# Shaping a minibinder against a Helicobacter tetratricopeptide repeat protein

A phenylalanine on one of the target's helices offers its aromatic ring to side chains from two helices of the binder. The target is a tetratricopeptide repeat protein from an unclassified Helicobacter, and its partner is a 91-residue minibinder.

Target sequence: MDKHLLASIYDIKGEKEKVVKICRNILDSNPKDKEAEETLRRIATKNIDISELNKDMYNFFIKANSKDELNELERWLIGN

Starting binder sequence: SLTRALYRFVLLAAGMLQDPNVDPRKSFRTLVRVAKRLIRRAARRDPRKGRKAARKVEKVARRTDRELDAGAKRPAPSDVADVLLALYELL

Backbone model:
Amino acid sequence: MDKHLLASIYDIKGEKEKVVKICRNILDSNPKDKEAEETLRRIATKNIDISELNKDMYNFFIKANSKDELNELERWLIGN
Amino acid sequence: SLTRALYRFVLLAAGMLQDPNVDPRKSFRTLVRVAKRLIRRAARRDPRKGRKAARKVEKVARRTDRELDAGAKRPAPSDVADVLLALYELL
């Protein structure tokens, strides 16, 4: 199971103690994991980092309505 | 891979929650519609798991609609997270 994904979801939920626990577990296995380190540093003060979010696809997402638009979103989420 | 798809979807959801200008009901409804599509794809070989996850997402959607009808200005972060967890559990 992808522990970074799980930590991100609990981060969204606001369960900070679970996020810390998961990130510590990640670092036990991989002490150089930058994503887990950054999460621990910011967890008390900042929202989840969305710098990797594709702005064009985010704008498409918030405006999407039709089946064809949802099909395109799904293809992008799964693709490449 | 569906893991990569969920990672991208988590970023969309986080972006939605951090966007002060988004229409909260429309954007959450779109999130739910996309989640159901991803659930269908993830559970293609296990329809029972797919239906269970879809019912969980529908339960959350009704809860969110009730909260917005009652005056909430945004979907609760816990509701958004519960939609994502329903997908995560299929991976």

That residue is target Phe61. Binder helices 1 and 2 meet it and reach the target's Leu70 to Ile78 stretch, while helices 1 and 4 cover the target's N-terminal region. All structures and effects described here are computed predictions, untested by experiment. Each design is made from, and compared with, the best one so far, called the working design.

## Lys26 to Asn and Tyr88 to Arg

Bearing Lys26 to Asn and Tyr88 to Arg, the binder is predicted to bind with about the same strength. On helix 2, Asn26 gives up the lysine's hydrogen bonds to the backbone of target Ile62, Lys63 and Ala64. On helix 4, Arg88 still touches target Leu6 and Ile9 but loses Met1, Asp2 and Leu5. New contacts elsewhere may compensate, and the starting binder remains the working design.

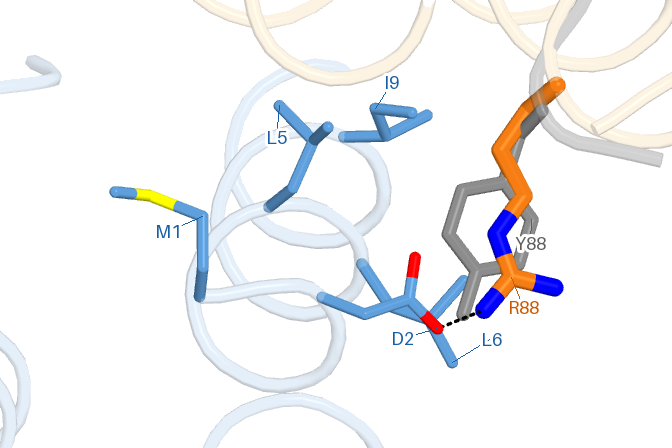
Tyr88 to Arg, with the old side chain gray, the new one orange, and target Met1, Asp2, Leu5, Leu6 and Ile9 blue. Throughout, dashed lines are the polar contacts of just the one model drawn; the discussion ignores those that don't recur across predictions.

## Leu11 to Pro and Arg41 to Glu

The computed verdict on Leu11 to Pro with Arg41 to Glu is reduced binding. Binder Leu11 rests against target Glu52 and Leu53, whereas proline hardly reaches Leu53 and tends to distort helices. Binder Arg41 pairs with target Glu74, and glutamate replaces that salt bridge with neighboring negative charges. Either change could explain the loss.

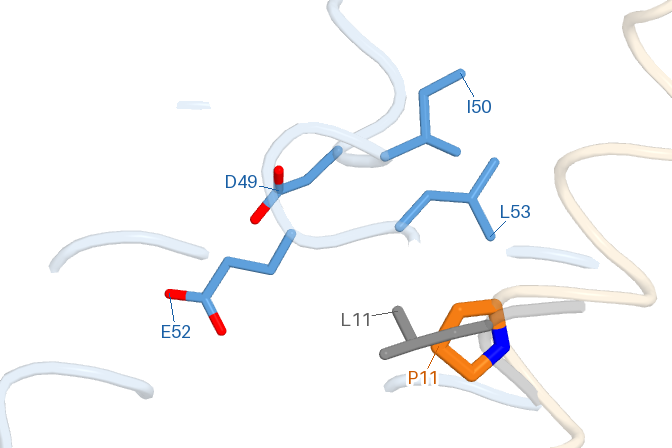
Leu11 to Pro beside target Asp49, Ile50, Glu52 and Leu53.

## Thr3 to Met

For Thr3 to Met, the predicted effect on binding is neutral. Both side chains lie against target Asp2 from the start of helix 1. A longer nonpolar chain probably has little to gain beside this charged residue.

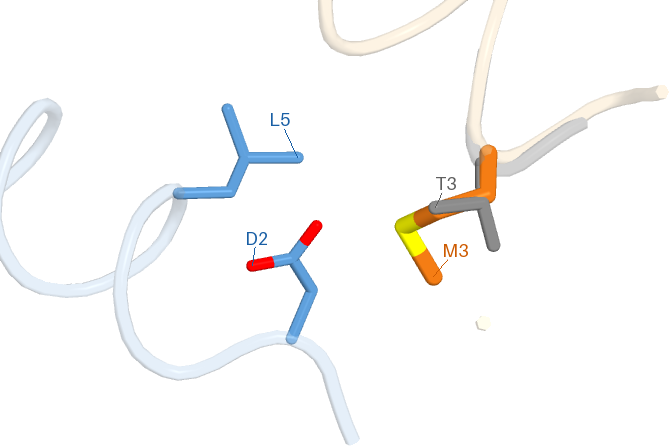
Thr3 to Met near target Asp2 and Leu5.

## Leu6 to Val

Leu6 to Val makes modelled binding no different. The shorter valine preserves this helix 1 contact with target Leu5, which binder Val10 now also meets. Either branched hydrophobic residue appears adequate.

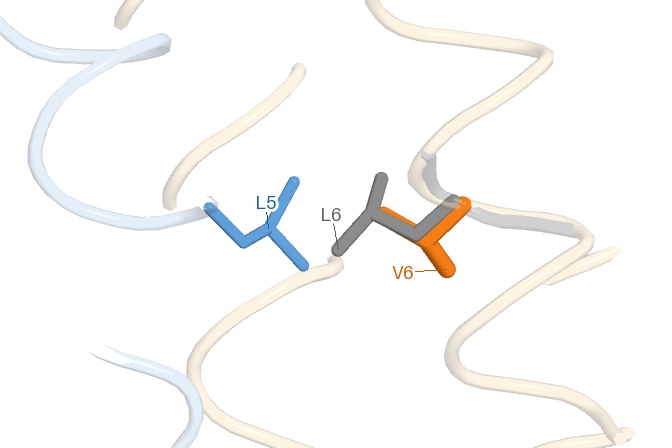
Leu6 to Val next to target Leu5.

## Leu17 to Met

Against the working design, the Leu17 to Met variant ties on predicted affinity. Leucine only grazes target Ile12 from helix 1, and methionine settles against it. However, the salt bridge from binder Asp82 to target Lys13 disappears, which may offset the gain.

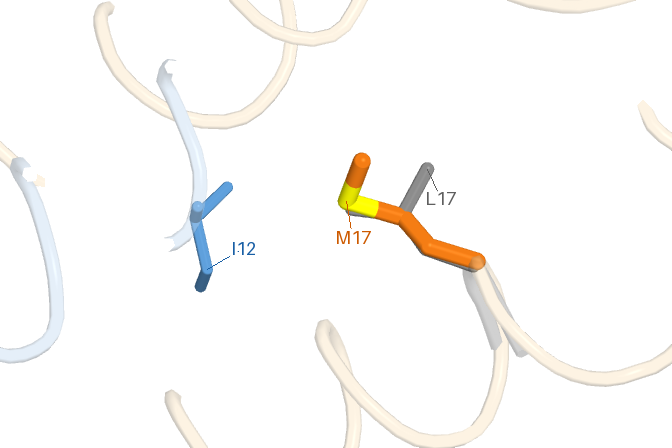
Leu17 to Met alongside target Ile12.

## Arg4 to Ile and Leu38 to Ala

The complex bearing Arg4 to Ile and Leu38 to Ala is expected to be looser. Binder Arg4 only brushes the target's C-terminus, and isoleucine finds no lasting contact. On helix 2, Ala38 meets target Leu77 where leucine met Ile78. Binder Ala5 also leaves target Ile78, and binder Arg8 lets go of target Trp76. A poorer fit around this end of the target is plausible, though neither change is isolated.

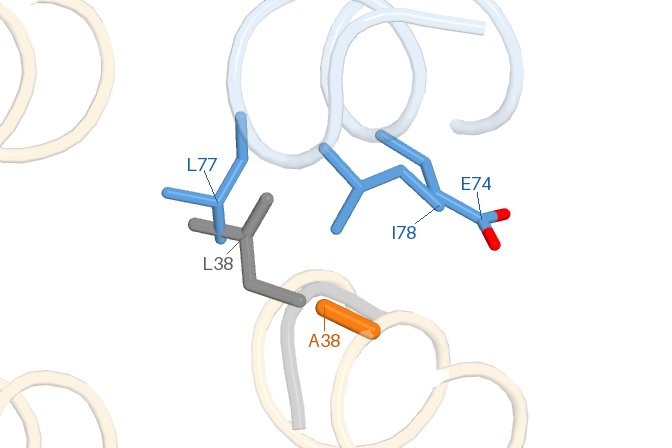
Leu38 to Ala with target Glu74, Leu77 and Ile78.

## Leu11 to Ala and Leu85 to Val

With Leu11 to Ala and Leu85 to Val, the binder is predicted to bind less strongly. Both changes shorten a side chain that lay against the target. Binder Ala11 loses target Glu52 and scarcely reaches Leu53, while Val85 on helix 4 draws back from target Ile9. Reduced hydrophobic burial at either site is a likely cause.

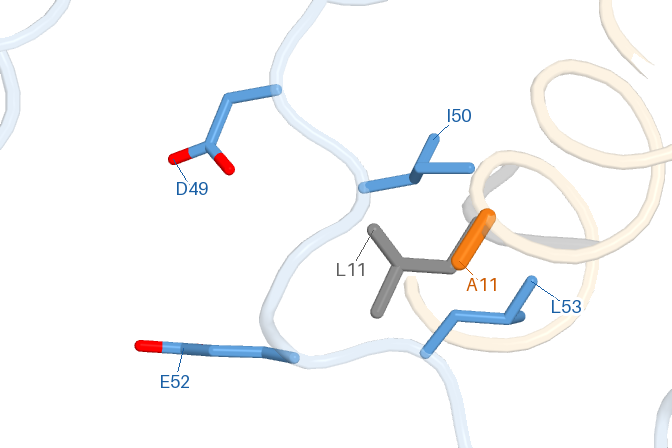
Leu11 to Ala facing target Asp49, Ile50, Glu52 and Leu53.

## Val10 to Phe and Arg37 to Leu

The modelled verdict on Val10 to Phe with Arg37 to Leu is unchanged binding. On helix 1, phenylalanine turns marginal contacts into packing against target Leu5, Ser8 and Ile12, and also reaches Ile48. On helix 2, Leu37 stays beside target Leu70 but forfeits arginine's hydrogen bond to Asn71 and salt bridge with Glu74. The effects may cancel, or both may be small.

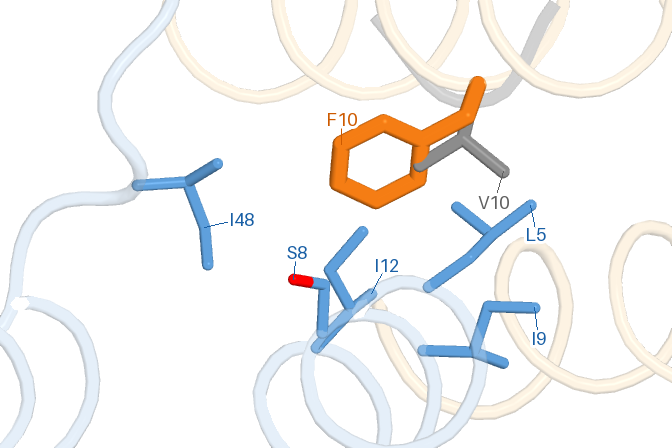
Val10 to Phe among target Leu5, Ser8, Ile9, Ile12 and Ile48.

## Arg37 to Ser

When Arg37 to Ser is evaluated, the computed call is neutral. Serine gives up arginine's contacts with target Leu70 and Asn71, and replaces the Glu74 salt bridge with a hydrogen bond. Together with the leucine variant, this suggests that binder position 37 needs no positive charge, perhaps because binder Arg41 also pairs with that glutamate.

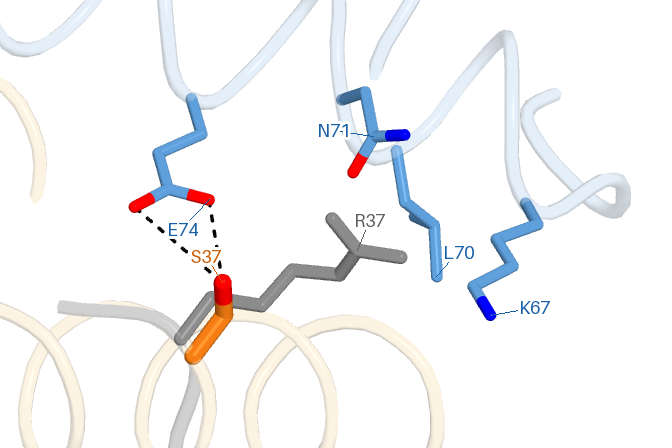
Arg37 to Ser near target Lys67, Leu70, Asn71 and Glu74.

## Tyr7 to Arg and Thr30 to Gln

Tyr7 to Arg with Thr30 to Gln makes predicted binding stronger. On helix 1, tyrosine touches target Leu5 and hydrogen-bonds to Glu52, whereas arginine forms a salt bridge with target Asp2. On helix 2, glutamine keeps threonine's contact with target Phe61, and its longer reach adds hydrogen bonds to the backbone of Phe61 and Ala64. Either set of polar contacts could be responsible. Both changes enter the working design.

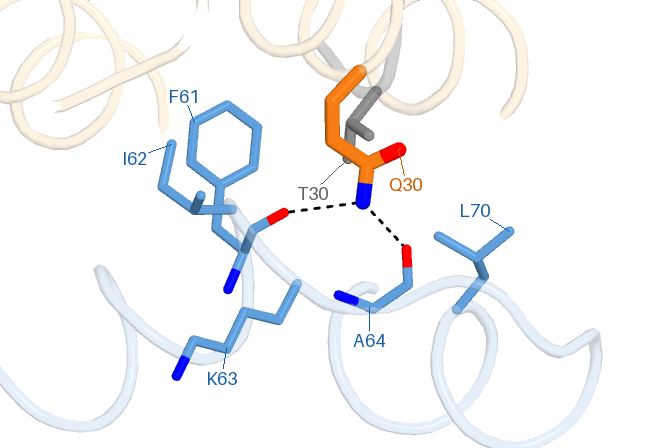
Thr30 to Gln beside target Phe61, Ile62, Lys63, Ala64 and Leu70.

## Arg4 to His and Gln30 to Trp

Against the new working design, Arg4 to His with Gln30 to Trp ties on expected affinity. Binder His4 lacks the hydrogen bond that arginine now makes to the backbone of target Gly79. Binder Trp30 keeps the backbone bond to target Phe61 and loses the one to Ala64, but its ring spreads across Ala64, Asn65 and Leu70. Broader packing may make up for the missing bonds. Neither change is kept.

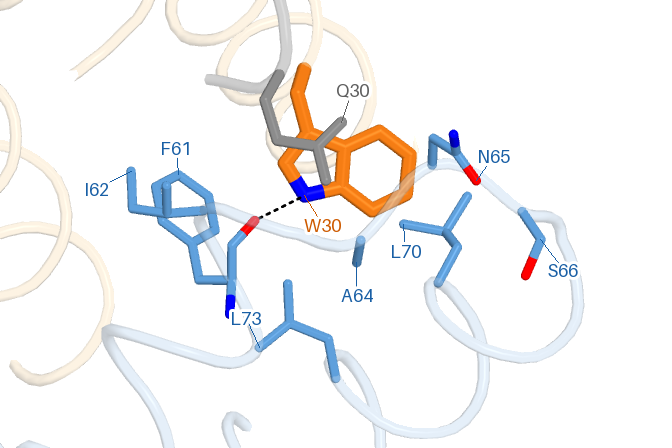
Gln30 to Trp with target residues including Phe61, Ala64, Asn65 and Leu70.

## Arg4 to Lys and Met16 to Ile

The complex bearing Arg4 to Lys and Met16 to Ile is predicted to be about as tight as before. Lysine retains the charge but loses the bond to target Gly79. Further along helix 1, isoleucine sits against target Phe61, which methionine only skims in the working design. The exchange shows no net benefit and is set aside.

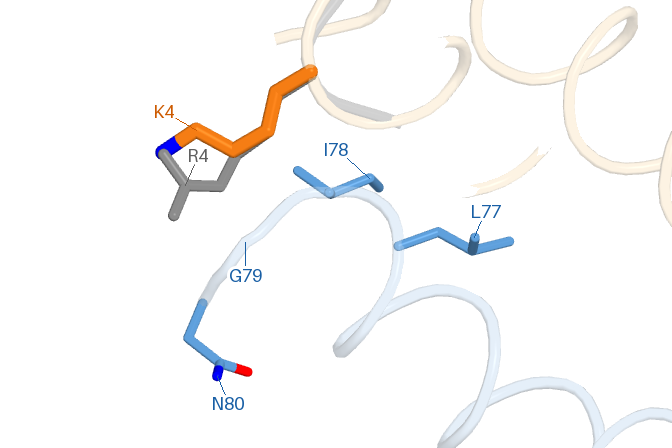
Arg4 to Lys near target Leu77, Ile78, Gly79 and Asn80.

## Leu12 to Phe and Leu31 to Ala

Bearing Leu12 to Phe and Leu31 to Ala, the binder is expected to bind more strongly. In the working design, Leu12 on helix 1 touches target Tyr58 and Phe61. Phenylalanine extends this to target Leu53, Met57, Trp76 and Leu77, a hydrophobic setting well suited to an aromatic ring.

On helix 2, Ala31 largely withdraws from target Phe61, where leucine made contact. The smaller residue may make room for the larger one, although neither is tried alone. Both changes are carried forward.

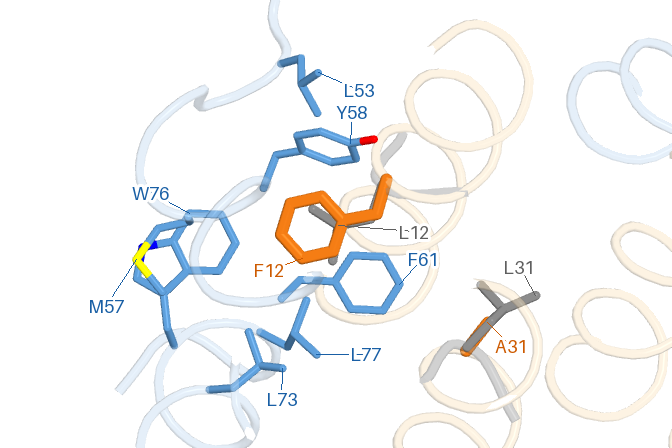
Leu12 to Phe and Leu31 to Ala among target Leu53, Met57, Tyr58, Phe61, Leu73, Trp76 and Leu77.

## Gln18 to Leu and Pro77 to Asp

The predicted verdict on Gln18 to Leu with Pro77 to Asp is greatly reduced binding. At the end of helix 1, leucine nestles against target Ile48 and Ile50, which glutamine hardly meets. On helix 4, proline grazes target Ile12 and Lys13, and aspartate grazes only Ile12. Binder Arg7 and Leu11 lose some packing, but the contacts do not explain so large a drop.

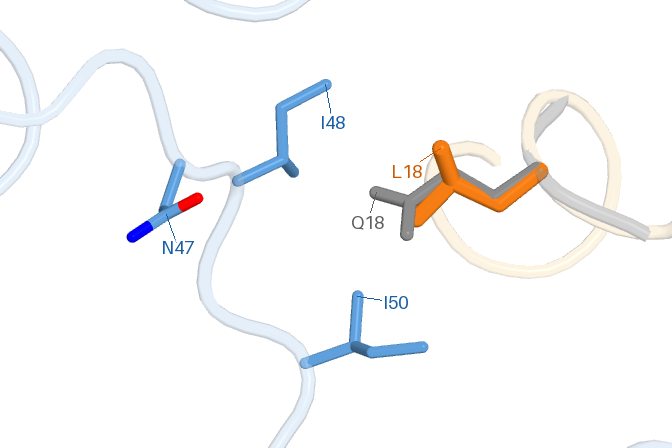
Gln18 to Leu beside target Asn47, Ile48 and Ile50.

## Gln30 to His

For Gln30 to His, the computed effect on binding is unfavorable. Histidine still touches target Phe61 and bonds to the Ala64 backbone, but trades the Phe61 backbone bond for one to Ile62. Glutamine and tryptophan both make the Phe61 bond, so that geometry may matter. Binder Leu11 and Phe12 also lose target Leu53. Glutamine stays.

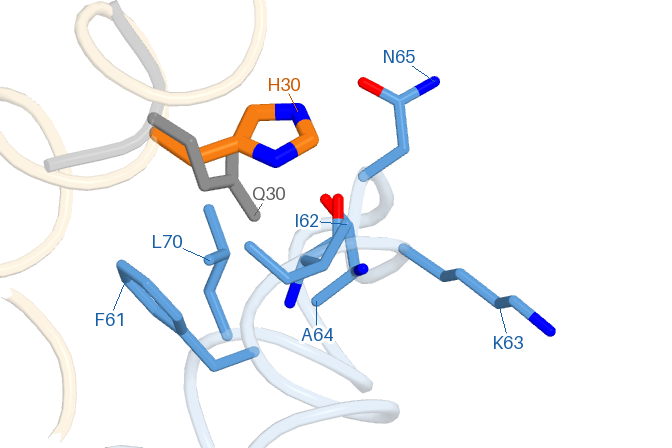
Gln30 to His near target Phe61 through Asn65 and Leu70.

## Phe9 to Leu

Phe9 to Leu makes modelled binding stronger. In the working design, this helix 1 phenylalanine leans on target Phe61, whereas leucine meets target Leu77. Binder Arg4 gains a bond to the backbone of target Ile78, and binder Met16 meets target Tyr58, although contacts with target Ile50 and Leu53 are lost. A smaller hydrophobic residue may fit better beside binder Phe12. Leu9 joins the working design.

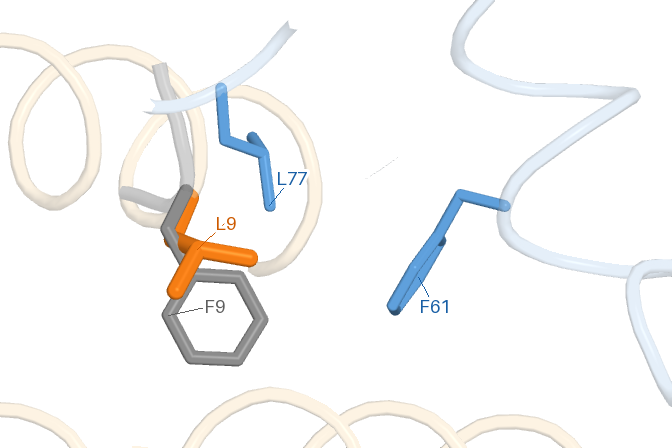
Phe9 to Leu with target Phe61 and Leu77.

## Arg7 to Ser and Leu84 to Phe

Against the working design, Arg7 to Ser with Leu84 to Phe loses heavily on predicted affinity. Serine gives up the salt bridge with target Asp2 and most of the contact with Leu5. On helix 4, phenylalanine touches target Ile9 as leucine does. The contacts point toward losing arginine as the cause, but a cost from the bulkier Phe84 cannot be excluded. Neither change is kept.

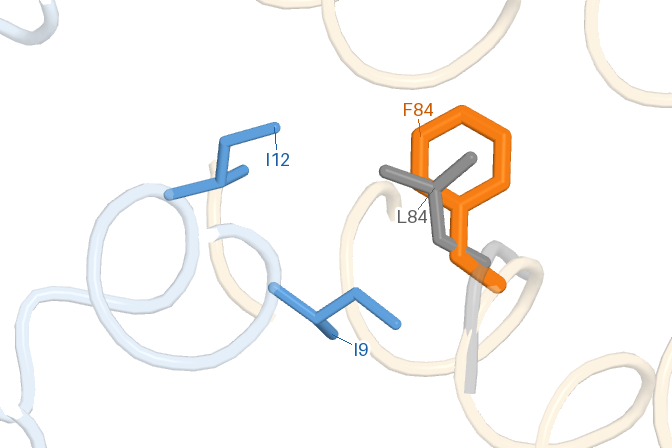
Leu84 to Phe beside target Ile9 and Ile12.

## The resulting binder

The best design overall carries Tyr7 to Arg, Phe9 to Leu, Leu12 to Phe, Thr30 to Gln and Leu31 to Ala. It is predicted to bind far better than the starting binder, and its interface is modelled with confidence.

Final binder sequence: SLTRALRRLVLFAAGMLQDPNVDPRKSFRQAVRVAKRLIRRAARRDPRKGRKAARKVEKVARRTDRELDAGAKRPAPSDVADVLLALYELL

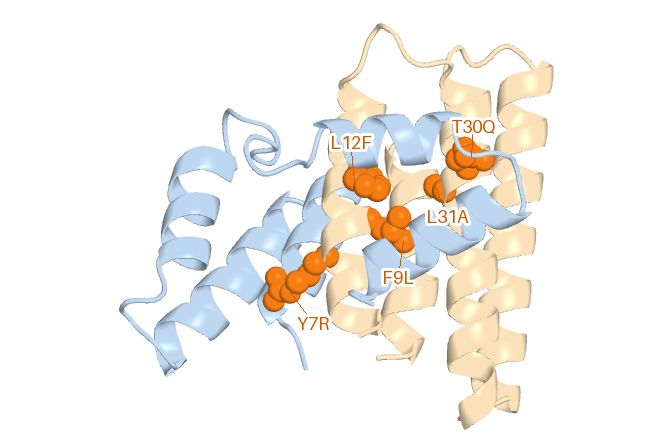
The final complex, with the target pale blue, the binder pale orange and the changed side chains as orange spheres.

## What this target wants from a binder

The predictions favor well-fitted hydrophobic packing across target Met57, Tyr58, Phe61, Trp76 and Leu77. On the binder, this means an aromatic ring at position 12 paired with a small residue at 31, and leucine at 9. Of the retained changes, only Leu9 shows its benefit as a single substitution.

Around that core, they favor binder Arg7 facing target Asp2, together with binder Gln30 bonding to the backbone of target Phe61 and Ala64. The best design also retains binder Arg41 opposite target Glu74, binder Leu38 against target Ile78, and binder leucines 84 and 85 over target Ile9. Binder positions 3, 6, 17 and 37 tolerate the replacements tried.

The predictions argue against histidine at binder position 30. Paired changes also suggest avoiding serine at 7, proline or alanine at 11, shorter side chains at 38 and 85, a negative charge at 41, and leucine at 18 combined with aspartate at 77.